Side chains at the interface of a minibinder and a Fido domain protein

An arginine near the end of a helix is the landmark of this site on the target, a Fido domain-containing protein from Microcystis. Like any arginine, it offers a positive charge, a long stem to pack against and a backbone that can form hydrogen bonds. Opposite it sits a minibinder of 94 residues.

Target sequence: MIEEPKWLSSDAVQVIQETLIARTGGTQGVLNLTLLESTVNKPKFFFQYEPESSIFKLAAAYGYGFVKNHCFCDGNKRIALATVSIFLRKNGYRLNASEAETVTFFLGLAGGLETYEEGFARLTDWIEQYAIKLED

Starting binder sequence: MLERAARLTLKLLNAARKNGKLSEKEKEELIEVFILIFMLVEKDNKETIKKLREIAEILKNIKIYLKGEMSKEEFDKIYDKMKRKLIKIIKEAQ

In silico complex, binder last:
């Protein structure tokens, strides 16, 4: 039996946005609450339809969803990065990439000309390449 | 971690009010608060999330004040409320 991942809540993602805005400035707030909730829940739906989905694919669902879906007034790319990182840590992994490498990669995703499916797969592969399983 | 985040935020709140600026050491302590918040979000505990939202709002108000986008008079009007929220978080985290 595949163990169900530990998910992020909508409230947790909202704290992430509020904290990023407090740090760097910008406009606090949710632009589209329905879109936020659908984006937050999409990894659960992937797991429900395909329980053998890798943790890296599920992390990518958060990251790519937030890069593309403009749920917040500001900070959507940074939220994408933070949600991937936090989801991985909740589930026993961390990204072994420099902050600069990670920022550069996520900026490329936001500006990419590839299809949704291509971009999602590319993010999944990148996460898998850089993820390290946490040791106790 | 929550207690420390709240104590550092209180220290930063008081420094901002007194000096109108943060020292380089205090800027490093602000970074520590942000790190603590992200680590605490990882646990995704409902009560903790509520308290982190209060801390984030206070940090935003400090930033707005230090940027000159909030007057000292406006900041002073909300200072006691922010201080009381942080003290309550500290007590409840012990």
């Amino acid at each position: 039996m595949i163990e169900e991942p530990k998910w992020l809540s909508s409230d947790a993602v909202q704290v992430i946005q509020e904290t990023l805005i407090a740090r760097t400035g910008g406009t606090q707030g949710v632009l589209n609450l329905t879109l936020l909730e659908s984006t937050v829940n999409k990894p659960k739906f992937f797991f429900q339809y395909e329980p053998e989905s890798s943790i890296f694919k599920l992390a990518a669902a958060y990251g790519y969803g937030f890069v593309k879906n403009h749920c917040f007034c500001d900070g959507n790319k940074r939220i994408a990065l933070a949600t991937v990182s936090i989801f991985l840590r909740k589930n026993g992994y961390r990204l072994n990439a420099s902050e600069a490498e990670t920022v550069t990669f996520f900026l490329g995703l936001a500006g990419g000309l590839e299809t949704y499916e291509e971009g999602f797969a590319r993010l999944t592969d990148w996460i898998e390449q850089y993820a390290i399983k946490l040791e106790d | 971690m929550l207690e420390r985040a709240a104590r550092l935020t209180l220290k930063l709140l008081n420094a901002a009010r007194k000096n109108g600026k943060l020292s380089e050491k205090e800027k490093e302590e602000l970074i520590e608060v942000f790190i603590l918040i992200f680590m605490l979000v990882e646990k995704d505990n409902k009560e903790t999330i509520k308290k982190l939202r209060e801390i984030a709002e206070i940090l935003k108000n400090i930033k707005i004040y230090l940027k000159g986008e909030m007057s000292k008079e406006e900041f002073d009007k909300i200072y006691d409320k922010m201080k009381r929220k942080l003290i309550k978080i500290i007590k409840e985290a012990q």

All structures here are modelled, and every effect on binding comes from a calculated score rather than an experiment.

That arginine is target R23. From binder helix 2, F34, I37, F38 and V41 cover the target helix between A12 and R23, while E42 reaches target R89 and K90. Binder D44, in the following loop, hydrogen bonds to target S9. Binder helix 3 runs back along the site, with I49, L52, R53, A56, K60 and K63 spanning target D11 to T24. Each round alters the parent sequence, meaning the best design so far, and is compared with it.

Round 1 makes L59F/K60G in helix 3, and predicted affinity is lower. In the parent, binder L59 only grazes target A22, while K60 rests against it. The variant cannot be placed reliably, so its contacts are unknown. Glycine may destabilize the helix, or phenylalanine may crowd its neighbors, but the effects cannot be separated.

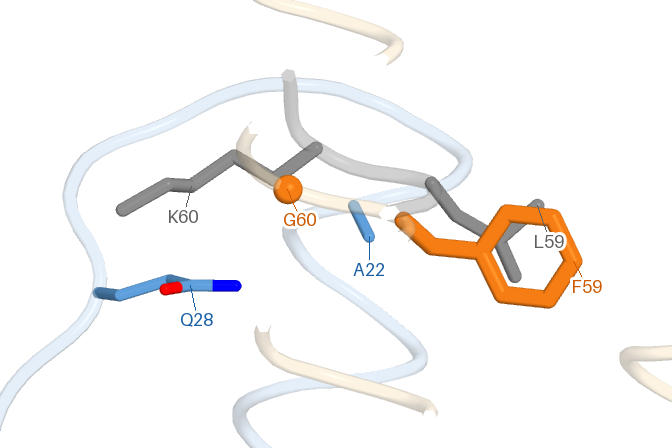
Binder L59F/K60G near target A22 and Q28, with old side chains in gray, new ones in orange and target residues in blue. Dashes in these pictures mark polar contacts in a single prediction; the text counts only contacts that most of the models share.

Round 2 tries F38Y in helix 2, and predicted binding is essentially unchanged. The phenylalanine lies against target I16, T19 and L20, whereas the tyrosine makes only glancing contact with target I86. The contacts do not explain why this costs so little. The parent keeps F38.

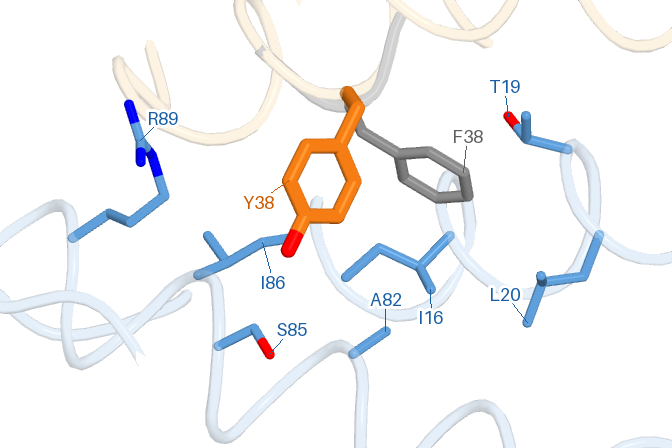
Binder F38Y among target I16, T19, L20 and I86.

In round 3, F34Y/K63Y is disfavored by the calculation. Binder F34 normally covers target T19, A22 and R23, and binder K63 lies along target R23 and T24, hydrogen bonding to the R23 backbone. No trustworthy complex emerges for the variant. A hydroxyl at a packed position or the loss of a flexible donor could each be responsible.

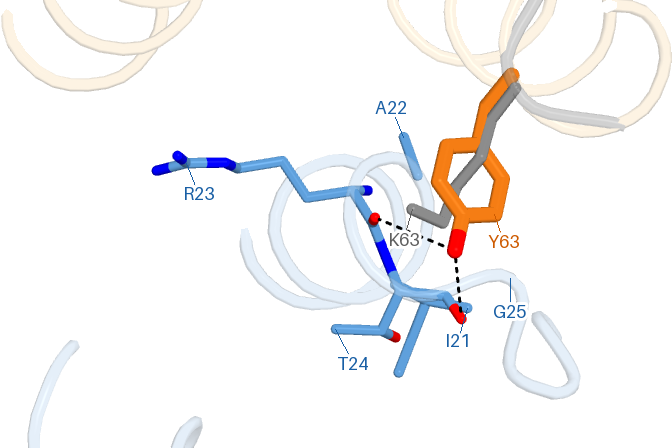
Binder K63Y beside target A22, R23, T24 and G25.

Round 4 introduces F38I/E42L, which is expected to be a weaker binder. The substitutions remove the ring facing target I16, T19 and L20, along with the glutamate that forms a salt bridge with target R89 and a backbone hydrogen bond with K90. Where the new side chains sit is uncertain, though leucine clearly cannot pair with a charge.

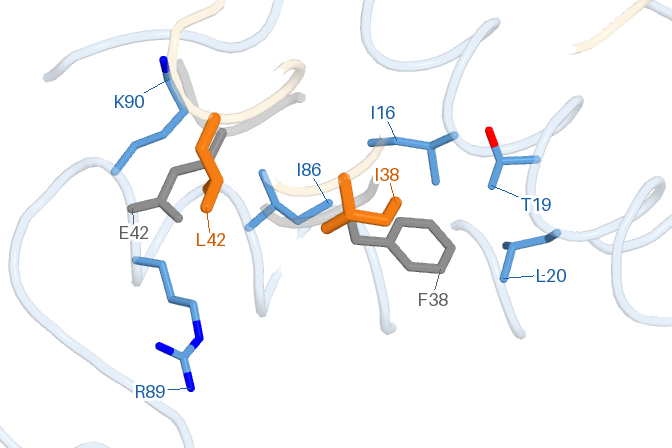
Binder F38I/E42L with target I16, T19, L20, I86, R89 and K90.

Round 5, E42S/K60D, is inferior by the score. Serine lacks the charge that binder E42 offers target R89, and aspartate lacks the long stem that binder K60 lays against target A22. Either loss could matter, but the model gives no dependable arrangement to inspect. The starting design remains the parent sequence.

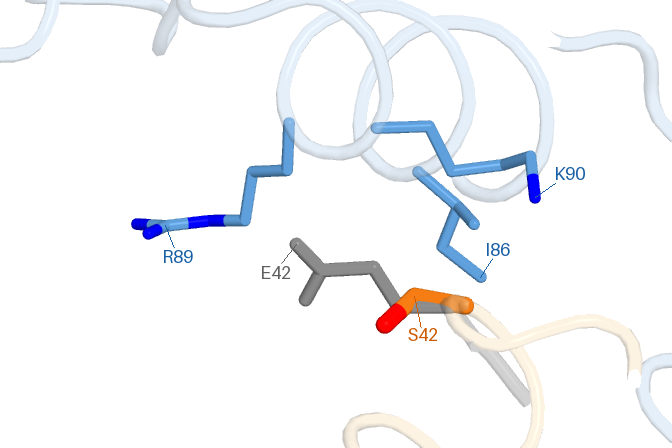
Binder E42S facing target I86, R89 and K90.

Round 6 makes K63R in helix 3, and predicted affinity is much higher. The lysine hydrogen bonds to the backbone of target R23. The arginine bonds to the backbone of both R23 and T24, and its packing shifts from target R23 and T24 to T24 and G25. Carbonyl groups at the end of a helix lack their usual partners, and the broad guanidinium group probably serves them better than a lysine amine does. K63R is carried forward.

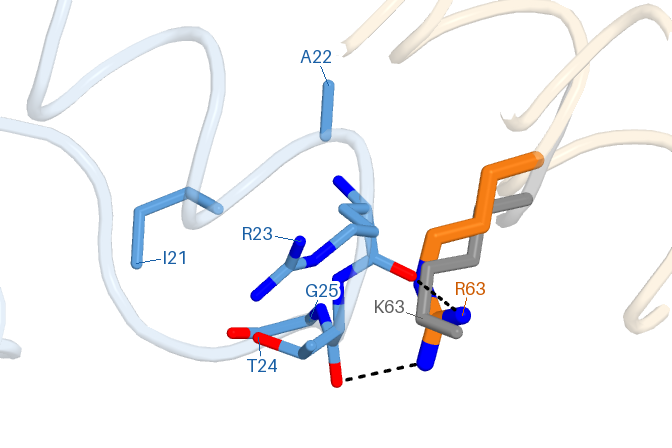
Binder K63R beside target A22, R23, T24 and G25.

With K60R in round 7, predicted binding is improved. This position is about a helical turn from binder R63. The arginine keeps the lysine's contact with target A22 and also reaches Q28 in the target loop, so the gain may come from covering more surface at the rim of the site. K60R joins the parent sequence.

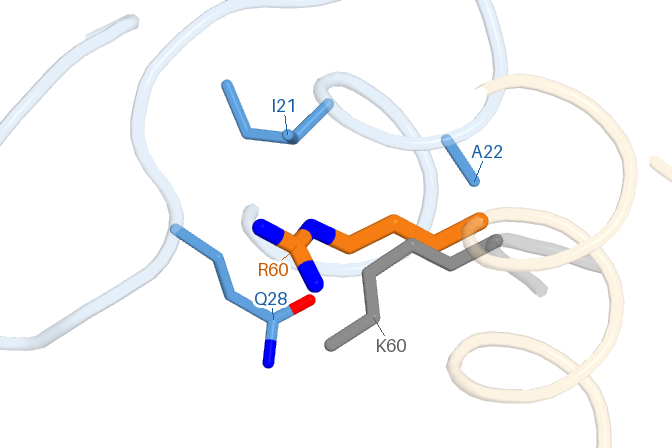
Binder K60R with target I21, A22 and Q28.

Round 8 tries D44N in the binder loop, and predicted binding is sharply reduced. Aspartate hydrogen bonds to the backbone and side chain of target S9, while asparagine merely brushes target W7, S9 and K90. The residues are nearly the same size, which points to chemistry. A charged carboxylate is the better acceptor and probably suits the start of the target helix. D44 stays.

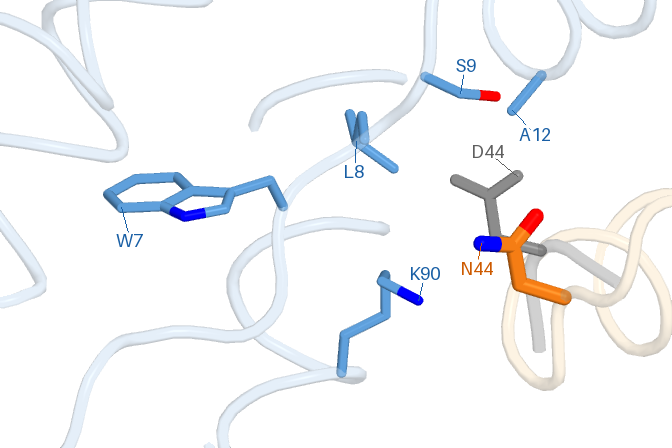
Binder D44N near target W7, L8, S9, A12 and K90.

In round 9, I31E/I49L is favored by the calculation. On helix 2, I31 has no consistent partner, whereas E31 forms a salt bridge with target R23. On helix 3, L49 retains the isoleucine's contacts with target D11 and A12 and adds V15. Elsewhere, binder E42 gains contact with target I86, and binder L52 settles against target V15, as it does in the starting model. This round alone cannot divide the credit, and both substitutions are carried forward.

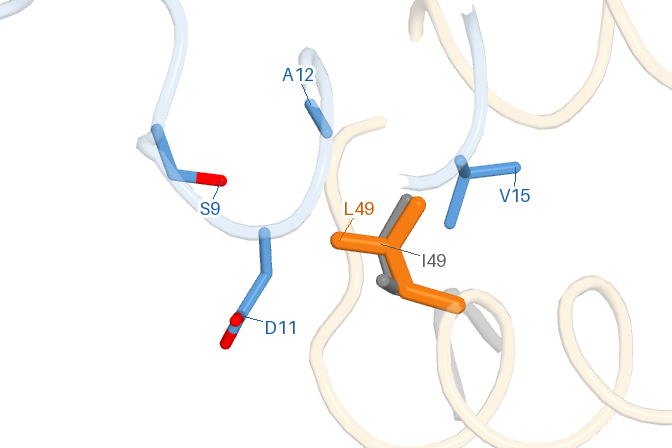
Binder I49L with target S9, D11, A12 and V15.

Round 10 makes E42D, and predicted affinity is lower. Aspartate preserves the salt bridge to target R89 and the backbone hydrogen bond to K90. It still lies against K90, but no longer against target I86 or R89. Charge alone therefore seems insufficient, with the extra methylene of glutamate supplying useful packing. The parent keeps E42.

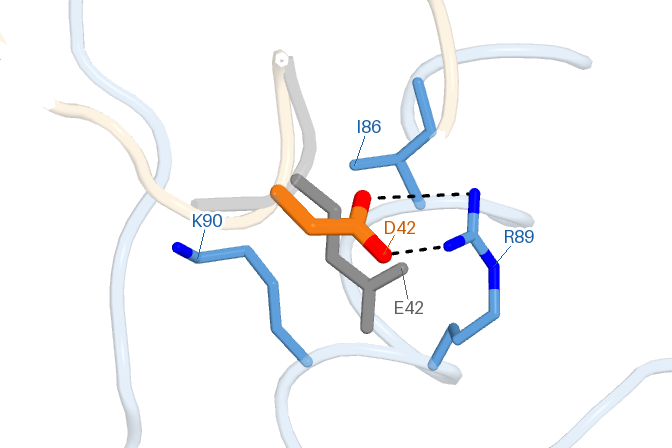
Binder E42D facing target I86, R89 and K90.

Round 11, V41W/R53T, is far inferior by the score. In the parent, binder V41 nestles among target A12, V15 and I16, and binder R53 engages target Q14, V15 and E18. The variant has no reliable placement. Tryptophan is plausibly too large for the valine's space and threonine too short to stand in for arginine, but this pair cannot show how much each costs. Neither is kept.

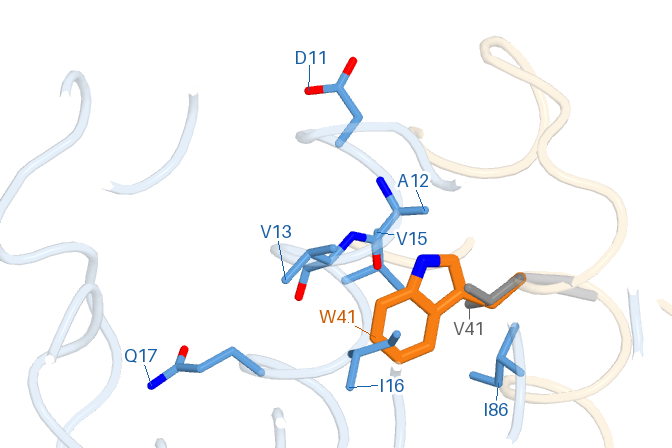
Binder V41W, with the variant laid onto the earlier design's pose, among target A12, V15, I16 and I86.

Round 12 tries R53E, and predicted binding is greatly reduced. The arginine hydrogen bonds to target Q14, stretches across Q14, V15 and E18, and forms a salt bridge with E18. Glutamate keeps only the packing against E18, bringing like charges together, and binder L52 loses contact with target V15. Repulsion probably compounds the lost interactions. R53 stays.

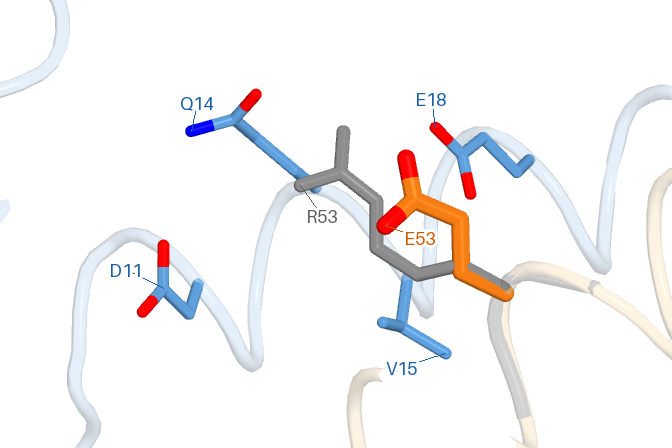
Binder R53E opposite target D11, Q14, V15 and E18.

In round 13, F34L/R63K is expected to be a weaker binder. Leucine holds on to target R23 but gives up the ring's contacts with T19 and A22. Lysine lies against target R23 and T24 without the arginine's backbone hydrogen bonds, and binder E42 slips away from target I86. Binder R60 picks up contact with target Q28 and a hydrogen bond to the G26 backbone, apparently too little to compensate. The result agrees with round 6, although the share due to F34L is unknown. The parent sequence stands.

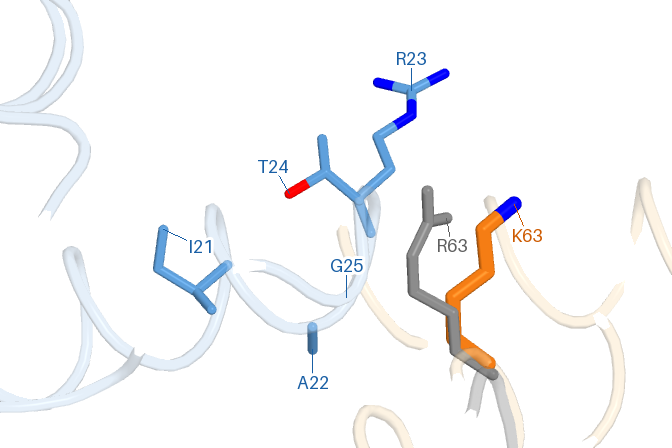
Binder R63K beside target A22, R23, T24 and G25.

Round 14 introduces L52Y in helix 3, which is strongly disfavored by the calculation. Leucine sits against target V15, while the larger tyrosine hardly meets it. On helix 2, binder F38 also loses target I16 and binder E42 loses target I86. These distant losses suggest that the ring disturbs how the whole binder is seated. L52 is retained.

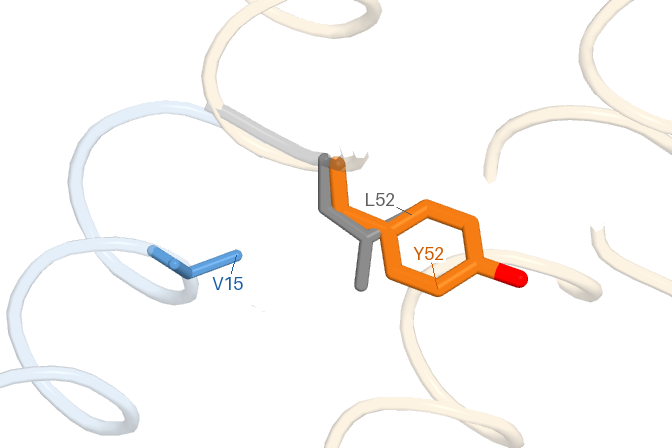
Binder L52Y next to target V15.

With E31N in round 15, predicted binding is about the same. The salt bridge to target R23 gives way to a faint contact, so that charge pair seems to contribute little, perhaps because water competes for it at the edge of the site. This hints that I49L matters more in round 9, though it is never tested alone. The parent keeps E31.

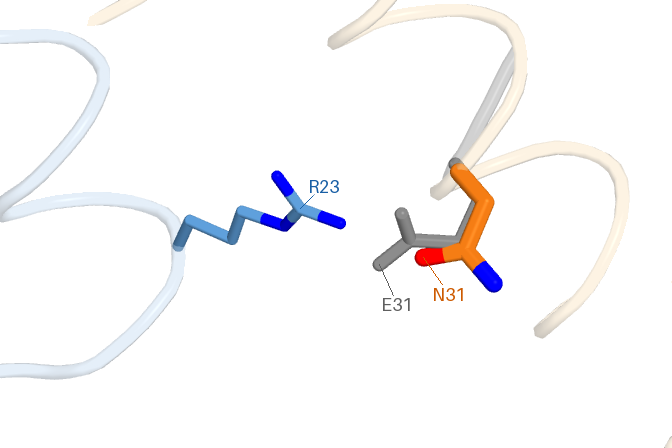
Binder E31N next to target R23.

Round 16 makes R53T, and predicted affinity is much lower. Threonine hydrogen bonds to target E18, but the salt bridge, the bond to Q14 and the packing along Q14, V15 and E18 are gone. Binder R60 gains contact with target Q28 without making up the loss. Since a neutral replacement is also costly, repulsion is unlikely to be the whole story in round 12. R53T could also account for round 11 by itself, leaving the effect of V41W unresolved. R53 is retained.

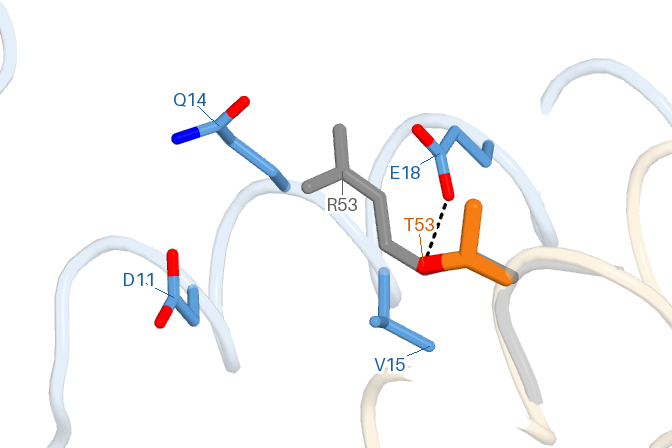
Binder R53T opposite target D11, Q14, V15 and E18.

The best design of the series carries I31E/I49L/K60R/K63R, and its predicted affinity is much higher than that of the start. Its interface is modelled with confidence.

Final binder sequence: MLERAARLTLKLLNAARKNGKLSEKEKEELEEVFILIFMLVEKDNKETLKKLREIAEILRNIRIYLKGEMSKEEFDKIYDKMKRKLIKIIKEAQ

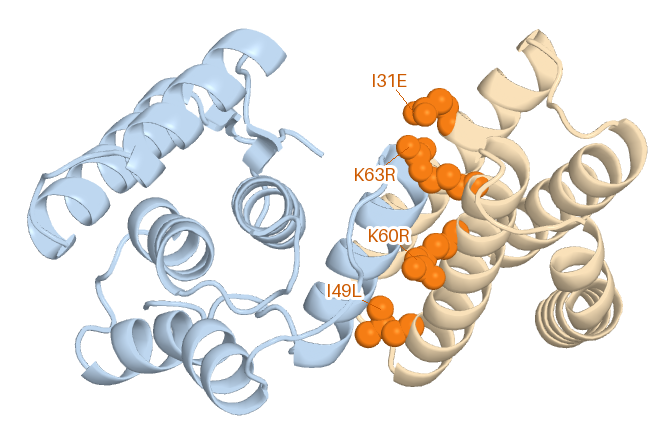
The whole final complex, with the target in pale blue, the binder in pale orange and the side chains that differ from the start as orange spheres.

Against this target, the predictions favor a closely fitted nonpolar center surrounded by specific polar contacts. Binder F34, I37, F38, V41, L49 and L52 cover the target helix from A12 to R23. Leucine suits positions 49 and 52 beside target V15, with the clearer evidence at 52. Position 38 tolerates tyrosine, while the preferences at 34 and 41 are less certain because they change only in pairs.

Around that center, the calculation favors arginine at binder position 63 for the backbone of target R23 and T24, arginine at 53 for target Q14 and E18, and aspartate at 44 for target S9. Glutamate at 42, reaching target I86, R89 and K90, and arginine at 60, over target A22, have smaller effects. Position 31 accepts glutamate or asparagine about equally.

The predictions argue against a bulky ring at binder position 52, an acidic or short side chain at 53, a neutral amide at 44, a shorter acid at 42, and lysine in place of arginine at 60 or 63. Even substitutions that preserve charge shift predicted binding here, so reach and hydrogen bond geometry need matching as well.